# Design review: a nanobody against 2-C-methyl-D-erythritol 4-phosphate cytidylyltransferase

The target is 2-C-methyl-D-erythritol 4-phosphate cytidylyltransferase from the Bacteroidota/Chlorobiota group.

Target sequence: MAVLIPAAGGGRRLGGRPKQFRALGEHPVLVQVLLSFERHPAVGHAVVAAPESRVTDVTDRLQAEGLSVLTAVVGGGADRQSSVQHALRAVPDPVNTVLVHDAARPFVAAAQVQAVVQAVRTGGAASLVVPVADTLRRGDADRLGETVSRDGLYRMQTPQGFRREWLEHAHRRASAEDLAATDDVALVQHLDHDVAPVPGSRRNFKITTPDDWALAQALWPTWRDAPERFDLSSSASS

Starting nanobody, numbered sequentially and not by an antibody scheme: DVQLQESGGGLVQAGGSLRLSCAASGSTSGIFTMGWWRQAPGKEREFVARITTTGIPFLADSVKGRFTISIDSAENTLALQMNRLKPEDTAVYYCFAVKDRSYWGQGTQVTVSS

Here is the predicted structure of the unmutated complex.
């Protein structure tokens, strides 16, 4: 499989740097994410979409890490959706399955990646999800309204996995229709393909706020050496 | 936009060696990775090896210890040294390069006789 890492976002800076380029332990968050796939036996290729102005700099930085899975660094687009589309073009033609993974989710377990891979092989598309833990309520700026049932609701995570032909078609359709979505599941569902839910973990949060960054730094010493990071132990024991 | 020309294929006895070469020409600026895929008759294409333009290699498990990949990034010339060849290595070997998309050569035949 190939993993696509959209990392071109000029989103909210954390301490004067884009979040994916800040250090988490001894490496930038982006490198910690790539290491999860470098060590995963199902992933043979990684394509990173970086800001167009940063492609050379990001390329040099990632090459210095010696990541053998890294196959390309491409210029991203105006948004996450277009950055995924650009990365997808750089996947070698014989590769028939792809994962999309956020550059700001360093705490993905190897077994969860493998479960997405297997679900893609079975049904063509899958995504990590977690159940909604908190009570959900409608409301506006002035008042809270009705409770929304959490039954059948998920919080979306990555990796999200797809047959390559489905994801390519979904992005072509979205461009033709000027359709914007927040993730690739929505684009593939627009083609009437089913996407299987795969259990994720609350640990696999996206680093988006200063509080998320503080949690990531606190978790990192435990995660760095955790067996779950690289070990497929459940698959190997059966 | 990018043109790839393979050379060095041929017939060799089992246990022998071959060296494949691939030269990239045309719009070669921005090539990040070059490498090899192979296809045996009646089989799907199989990844063999790739290398970044700064020399970071990655080899498939089936060829580790037997094959060595190298690049002259100044000339965009790729080489694959194949040692201890087996009949199972018989295939058409395709050079590939990646920048904004994948580019492919036309392939060179490698035949390993038992």
């Amino acid at each position: 499989m190939a993993v696509l890492i959209p990392a071109a976002g000029g989103g909210r800076r954390l301490g004067g740097r884009p979040k994916q380029f800040r250090a988490l332990g001894e490496h930038p968050v982006l490198v910690q994410v790539l290491l999860s796939f470098e060590r995963h036996p199902a992933v043979g290729h990684a394509v990173v979409a970086a800001p167009e102005s940063r492609v050379t700099d990001v390329t040099d930085r990632l090459q210095a890490e010696g990541l053998s899975v890294l196959t390309a660094v491409v210029g991203g687009g105006a948004d996450r959706q277009s950055s995924v589309q650009h990365a997808l073009r750089a996947v070698p033609d014989p590769v028939n399955t792809v994962l999309v993974h956020d550059a700001a989710r360093p705490f993905v377990a190897a077994a969860q990646v493998q479960a997405v891979v297997q679900a893609v092989r079975t049904g063509g598309a899958a995504s990590l999800v977690v159940p909604v833990a908190d009570t959900l309520r409608r409301g506006d700026a002035d008042r809270l309204g009705e409770t929304v049932s959490r039954d059948g609701l998920y919080r979306m995570q990555t990796p999200q996995g797809f047959r390559r032909e489905w994801l390519e078609h979904a992005h072509r359709r979205a461009s033709a229709e000027d359709l914007a979505a927040t993730d690739d599941v929505a684009l593939v569902q627009h083609l009437d393909h089913d996407v299987a839910p795969v259990p994720g973990s609350r640990r696999n949060f996206k680093i988006t706020t200063p509080d998320d960054w503080a949690l990531a730094q606190a978790l990192w010493p435990t995660w760095r050496d955790a067996p779950e990071r690289f070990d497929l132990s459940s698959s190997a024991s059966s | 936009d990018v043109q790839l020309q393979e050379s060095g294929g041929g017939l060799v006895q089992a246990g022998g060696s071959l060296r494949l070469s691939c030269a990239a020409s045309g719009s070669t600026s921005g090539i990040f990775t070059m490498g090899w895929w192979r296809q045996a008759p009646g089989k799907e294409r199989e990844f063999v090896a790739r290398i970044t333009t700064t020399g970071i290699p990655f080899l498939a498990d089936s060829v580790k210890g037997r094959f060595t990949i190298s690049i002259d990034s100044a000339e965009n010339t790729l080489a694959l040294q194949m040692n201890r060849l087996k009949p199972e290595d018989t295939a058409v070997y395709y050079c590939f390069a990646v920048k904004d998309r994948s580019y492919w050569g036309q392939g060179t035949q490698v035949t390993v006789s038992s």

All structures and binding outcomes here are computed estimates, and none has been measured.

## The CDR1, CDR2 and CDR3 contacts

Computed for G30R/F58R: much tighter binding than the starting design. In CDR2, F58 only rests against target S68. R58 forms a salt bridge with target E38, hydrogen-bonds to S68 and the V43 backbone, and lies along S68 and V69. In CDR1, R30 grazes target V55 and T56, where glycine has no stable contact. Pairing a positive charge with E38 looks like the larger contribution, though the substitutions are not separated. This mutant becomes the template.

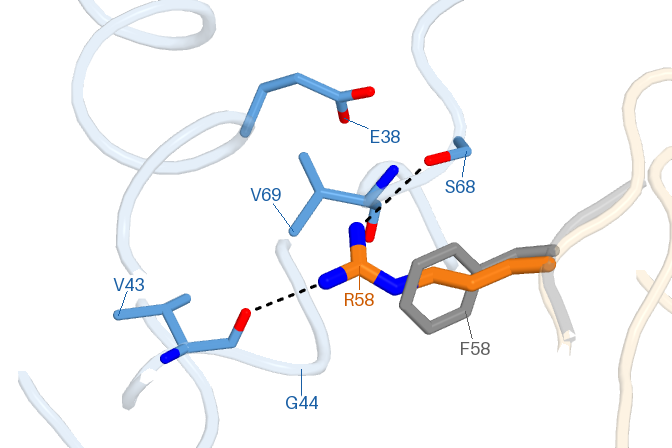
F58R beside target E38, V43, S68 and V69, with the old side chain gray, the new one orange and target residues blue. These views use one predicted model apiece and draw its polar contacts as dashes; only those that persist from model to model count as bonds in the text.

Here is the prediction for S102N: binding is up. In CDR3, S102 hydrogen-bonds to target D93. The longer asparagine bonds to the target backbone at A90, V91 and D93 and sits against P92 and D93. An amide both donates and accepts hydrogen bonds, which probably suits this exposed main chain. S102N joins the template.

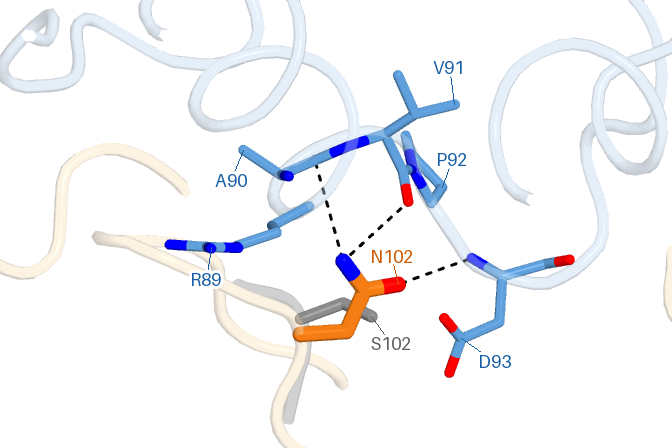
S102N with target residues R89 through D93.

## Around target Q63 and the A72 strand

Set against the template, F32L/R50N is predicted to be the inferior binder. F32 in CDR1 covers target T59, Q63 and L70 through V73, while leucine loses T59 and V73. R50 in CDR2 hydrogen-bonds to target H45 and the backbone of G44, S68 and V69, while asparagine only brushes H45, S68 and T71. Lost reach at either position could explain the decline, and the template is unchanged.

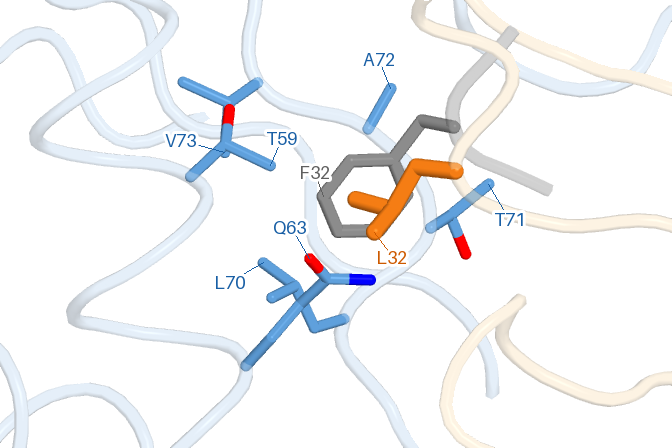
F32L with target T59, Q63 and L70 through V73.

F32Q is expected to leave binding about as it is. Glutamine gives up the ring's contacts with target Q63, L70 and T71, but stays against T59, A72 and V73 and adds a hydrogen bond to the V73 backbone. Binder T54 also gains a bond to target Q63. The new polar contacts seem to offset the lost packing, so an aromatic ring appears dispensable here. The template keeps F32.

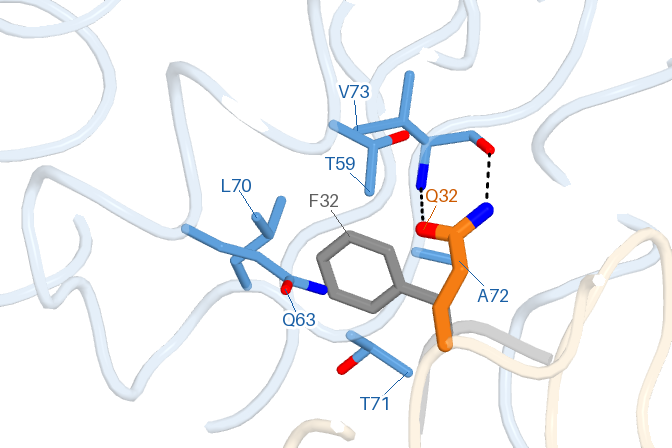
F32Q beside target T59, Q63, A72 and V73.

As far as predicted binding goes, F32V/T54L is detrimental. The short valine retains target T59, L70 and A72 but loses Q63, T71 and V73. In CDR2, L54 touches target Q63 as threonine does and adds a hydrogen bond to it through its own backbone. Thinner coverage at position 32 may outweigh that gain, although a cost from leucine cannot be excluded. Neither substitution is kept.

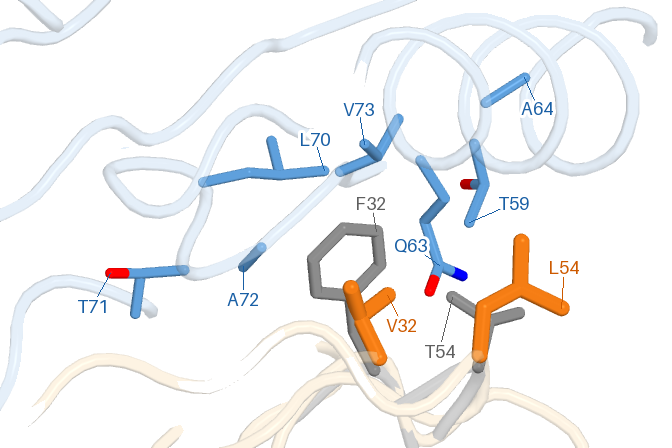
F32V/T54L with target T59, Q63, A64 and L70 through V73.

## The target's P92 loop and E38 patch

Computed for F96G/R101K: much weaker binding. In CDR3, F96 makes only glancing contact with target P92, and glycine has no lasting contact. K101 settles against target R89, where arginine skims R89 and A90. These direct changes are small, but framework W37 and F47 also lose target H45, and framework R45 loses target P94. Replacing a large ring with flexible glycine may remove support from that face of the nanobody. The template stands.

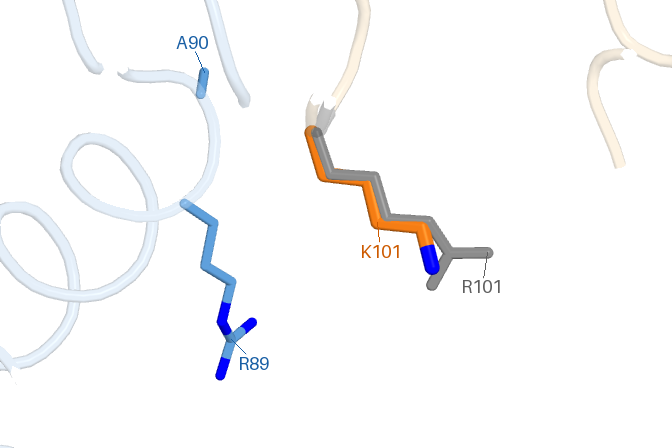
R101K next to target R89 and A90.

For R58Y, the prediction is that binding goes down. Tyrosine still lies against target G44 and S68, but loses the E38 salt bridge, the hydrogen bonds to V43 and S68, and the contact with V69. This single substitution isolates position 58 and suggests that a large neutral side chain cannot replace arginine's charge and hydrogen-bond donors. R58 stays.

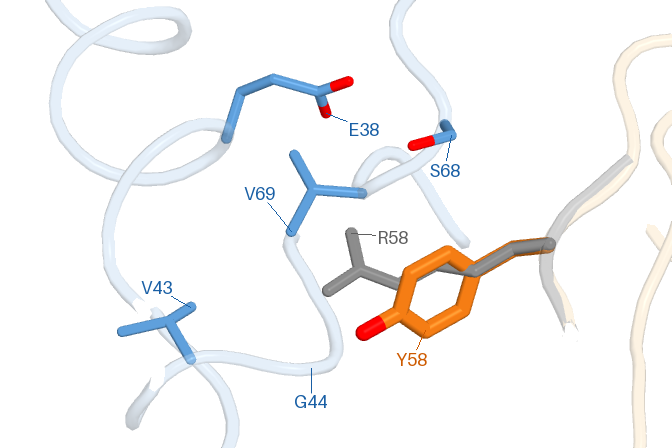
R58Y among target E38, V43, G44, S68 and V69.

## CDR2 and the target's S68 loop

Compared with the template, T52Q/T53N is modelled as the superior binder. Both threonines sit at the edge of contact with target Q63, and T52 also approaches target L70. Q52 hydrogen-bonds to Q63 and to the target backbone at L67 and L70, while N53 adds its own bond to Q63. The longer amides apparently span a gap that threonine leaves open. Both enter the template, and the credit belongs to the pair.

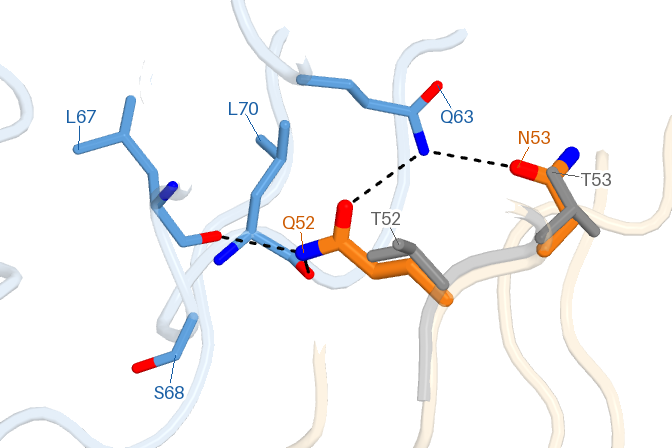
T52Q/T53N with target Q63, L67, S68 and L70.

R50W is expected to weaken binding. R50 hydrogen-bonds to target H45 and T71 and to the backbone of G44, S68 and V69. Tryptophan lies against H45, V69 and T71 but preserves only the bond to S68. A site lined with backbone carbonyls probably prefers arginine's spread of donors to the broad surface of an indole. The template retains R50.

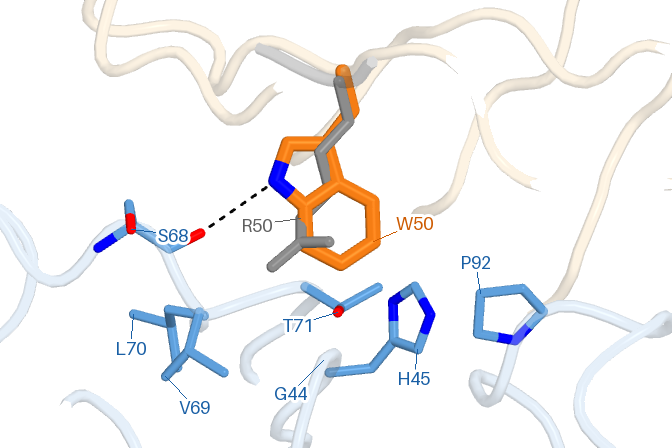
R50W among target G44, H45, S68, V69 and T71.

In terms of modelled binding, R58S/R101Y is detrimental. Serine scarcely reaches target S68 and loses arginine's links to E38, V43 and V69. In CDR3, Y101 sits more firmly against target R89 than R101 does, and binder N102 gains a bond to the R89 backbone. Those additions seem insufficient to repay the loss at position 58, in line with R58Y. The mutant is set aside.

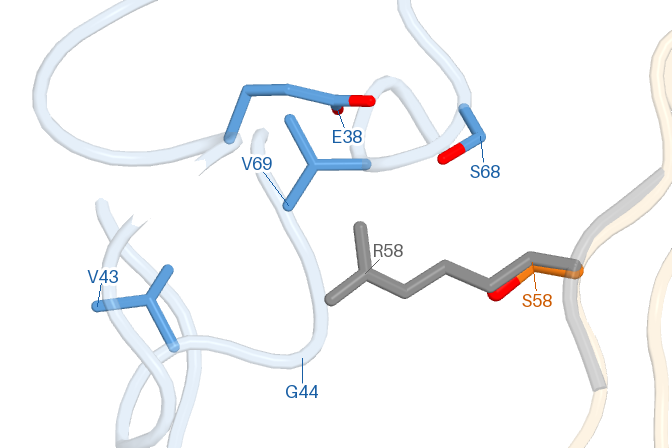
R58S beside target E38, V43, S68 and V69.

Computed for Q52L/I56N: far weaker binding. Leucine touches target Q63, but its side chain cannot make glutamine's hydrogen bonds to Q63, L67 and L70. N56 trades isoleucine's packing against target Q63, G66 and S68 for a bond to the Q63 backbone. Binder R58 also loses its salt bridge and hydrogen bonds, suggesting that the disturbance spreads along CDR2. Neither substitution is carried forward.

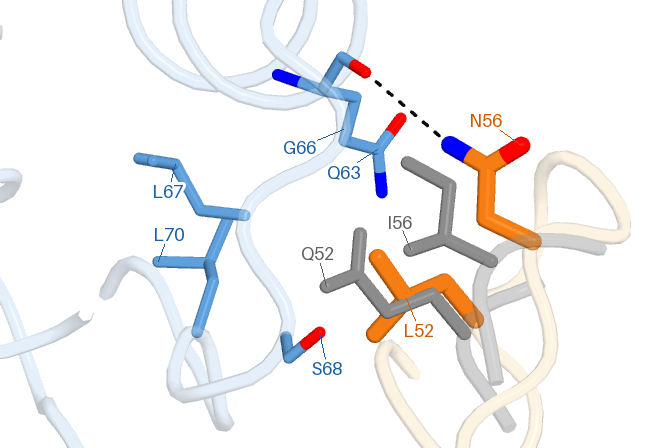
Q52L/I56N with target Q63, G66, L67, S68 and L70.

## Along target T71–V74 and R89–D93

The predicted call for R58S/N102K is that binding is sharply down. In the template, R58 pairs with target E38, and N102 hydrogen-bonds to target V91 and D93. The mutant cannot be placed reliably on the target, so no new contacts are available to explain the result. The drop exceeds that of R58S/R101Y, which hints at an added cost from lysine without establishing it. The template is retained.

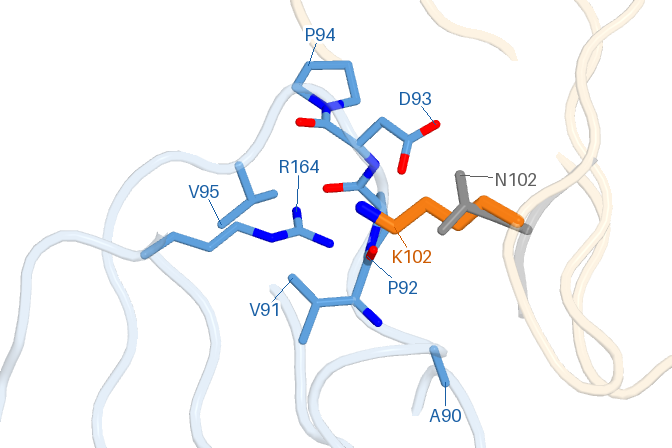
N102K, laid onto the template's pose, with target A90 through V95 and R164.

Next to the template, F32W/V98Y is predicted to be a greatly inferior binder. Despite its size, tryptophan contacts only target L70, T71 and A72, losing phenylalanine's T59, Q63 and V73. In CDR3, Y98 keeps valine's contact with target A90 and also reaches A72, while binder N102 loses its bond to the target V91 backbone. Two enlarged rings converging on A72 may crowd the interface. Both are left out.

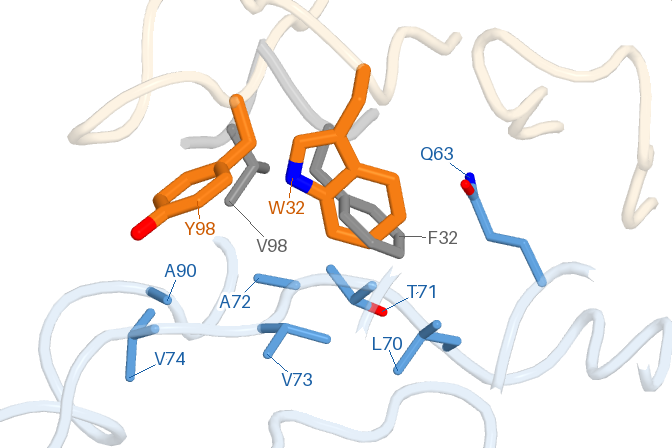
F32W/V98Y with target Q63, L70 through V74 and A90.

T33D is expected to weaken binding greatly. T33 in CDR1 hydrogen-bonds to the backbone of target T71, which aspartate hardly contacts. Binder F32, W37 and I56 also lose target V73, H45 and Q63, respectively. A carboxylate cannot donate a hydrogen bond as a hydroxyl does and is costly to bury, which could explain the wider disruption. T33 remains.

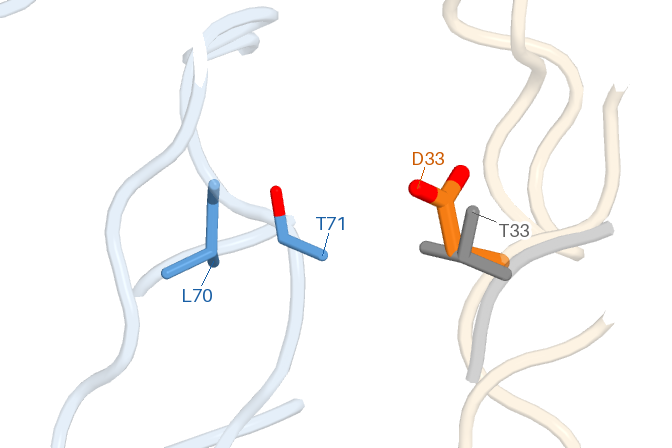
T33D next to target L70 and T71.

As far as computed binding goes, D100N is essentially neutral. At this CDR3 position, aspartate and asparagine alike only skim target V74, H86, R89 and A90. Removing the charge leaves the contacts as they are, so D100 seems to gain little from nearby target R89. The template keeps aspartate.

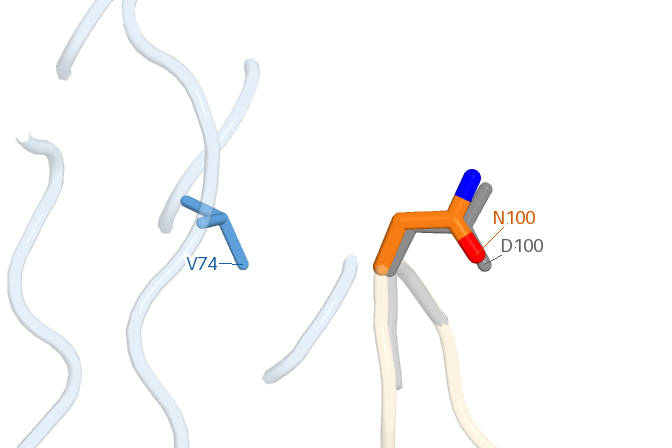
D100N beside target V74.

Computed for F96I/D100P: weaker binding. F96 rests against target P92 in this template, whereas isoleucine only just reaches it. P100 exchanges aspartate's faint contacts for closer packing with target V74. Losing the ring may matter, as it may in F96G/R101K, but proline could also constrain the CDR3 backbone unfavorably. Neither substitution is adopted.

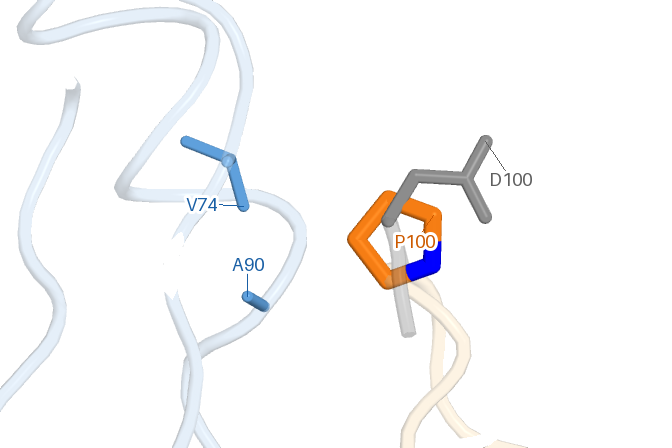
D100P with target V74 and A90.

## The interface as a whole

The best design is G30R/T52Q/T53N/F58R/S102N. It is predicted to bind far better than the starting nanobody, and its interface is modelled with confidence.

Final sequence: DVQLQESGGGLVQAGGSLRLSCAASGSTSRIFTMGWWRQAPGKEREFVARIQNTGIPRLADSVKGRFTISIDSAENTLALQMNRLKPEDTAVYYCFAVKDRNYWGQGTQVTVSS

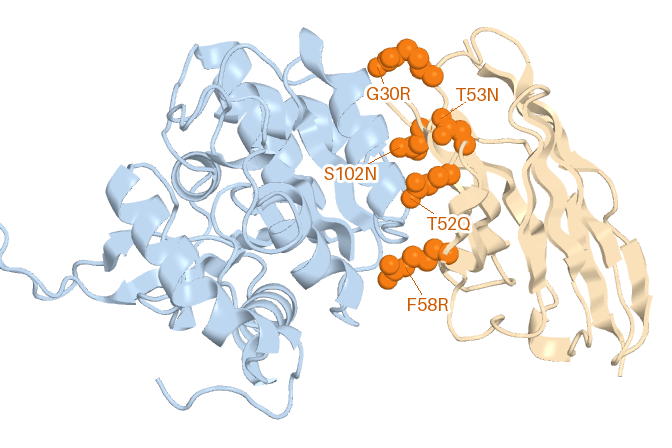
The whole final complex, with the target pale blue, the binder pale orange and the side chains that differ from the start as orange spheres.

The predictions favor polar side chains long enough to reach the target's exposed backbone. In CDR2, that means arginine at 50 for the carbonyls of target G44, S68 and V69, and arginine at 58 for target E38 and V43. Single substitutions support both. Binder Q52 and N53 are favored as a pair around target Q63, as is N102 in CDR3 along target V91 to D93. In CDR1, position 33 favors threonine's small hydroxyl facing target T71. Binder R30 is never tested alone, so its value is unknown.

Packing surrounds these bonds. Binder position 32 does best with phenylalanine or glutamine, both of which span target T59 to V73. The favored design also keeps I56 against target G66 and S68, F96 against P92 and V98 against A90. Framework W37, R45, F47 and W104 together cover target H45 and P92 to V95, though no mutant tests them directly. Binder position 100 tolerates losing its charge.

The predictions argue against aspartate at binder position 33 and against replacing the arginines at 50 and 58 with aromatic residues. With less certainty, because the evidence comes from paired substitutions, they also disfavor shortening those arginines, placing leucine or valine at 32, enlarging 32 and 98 together, removing the ring at 96, swapping the polar and nonpolar roles of 52 and 56, and putting lysine at 102.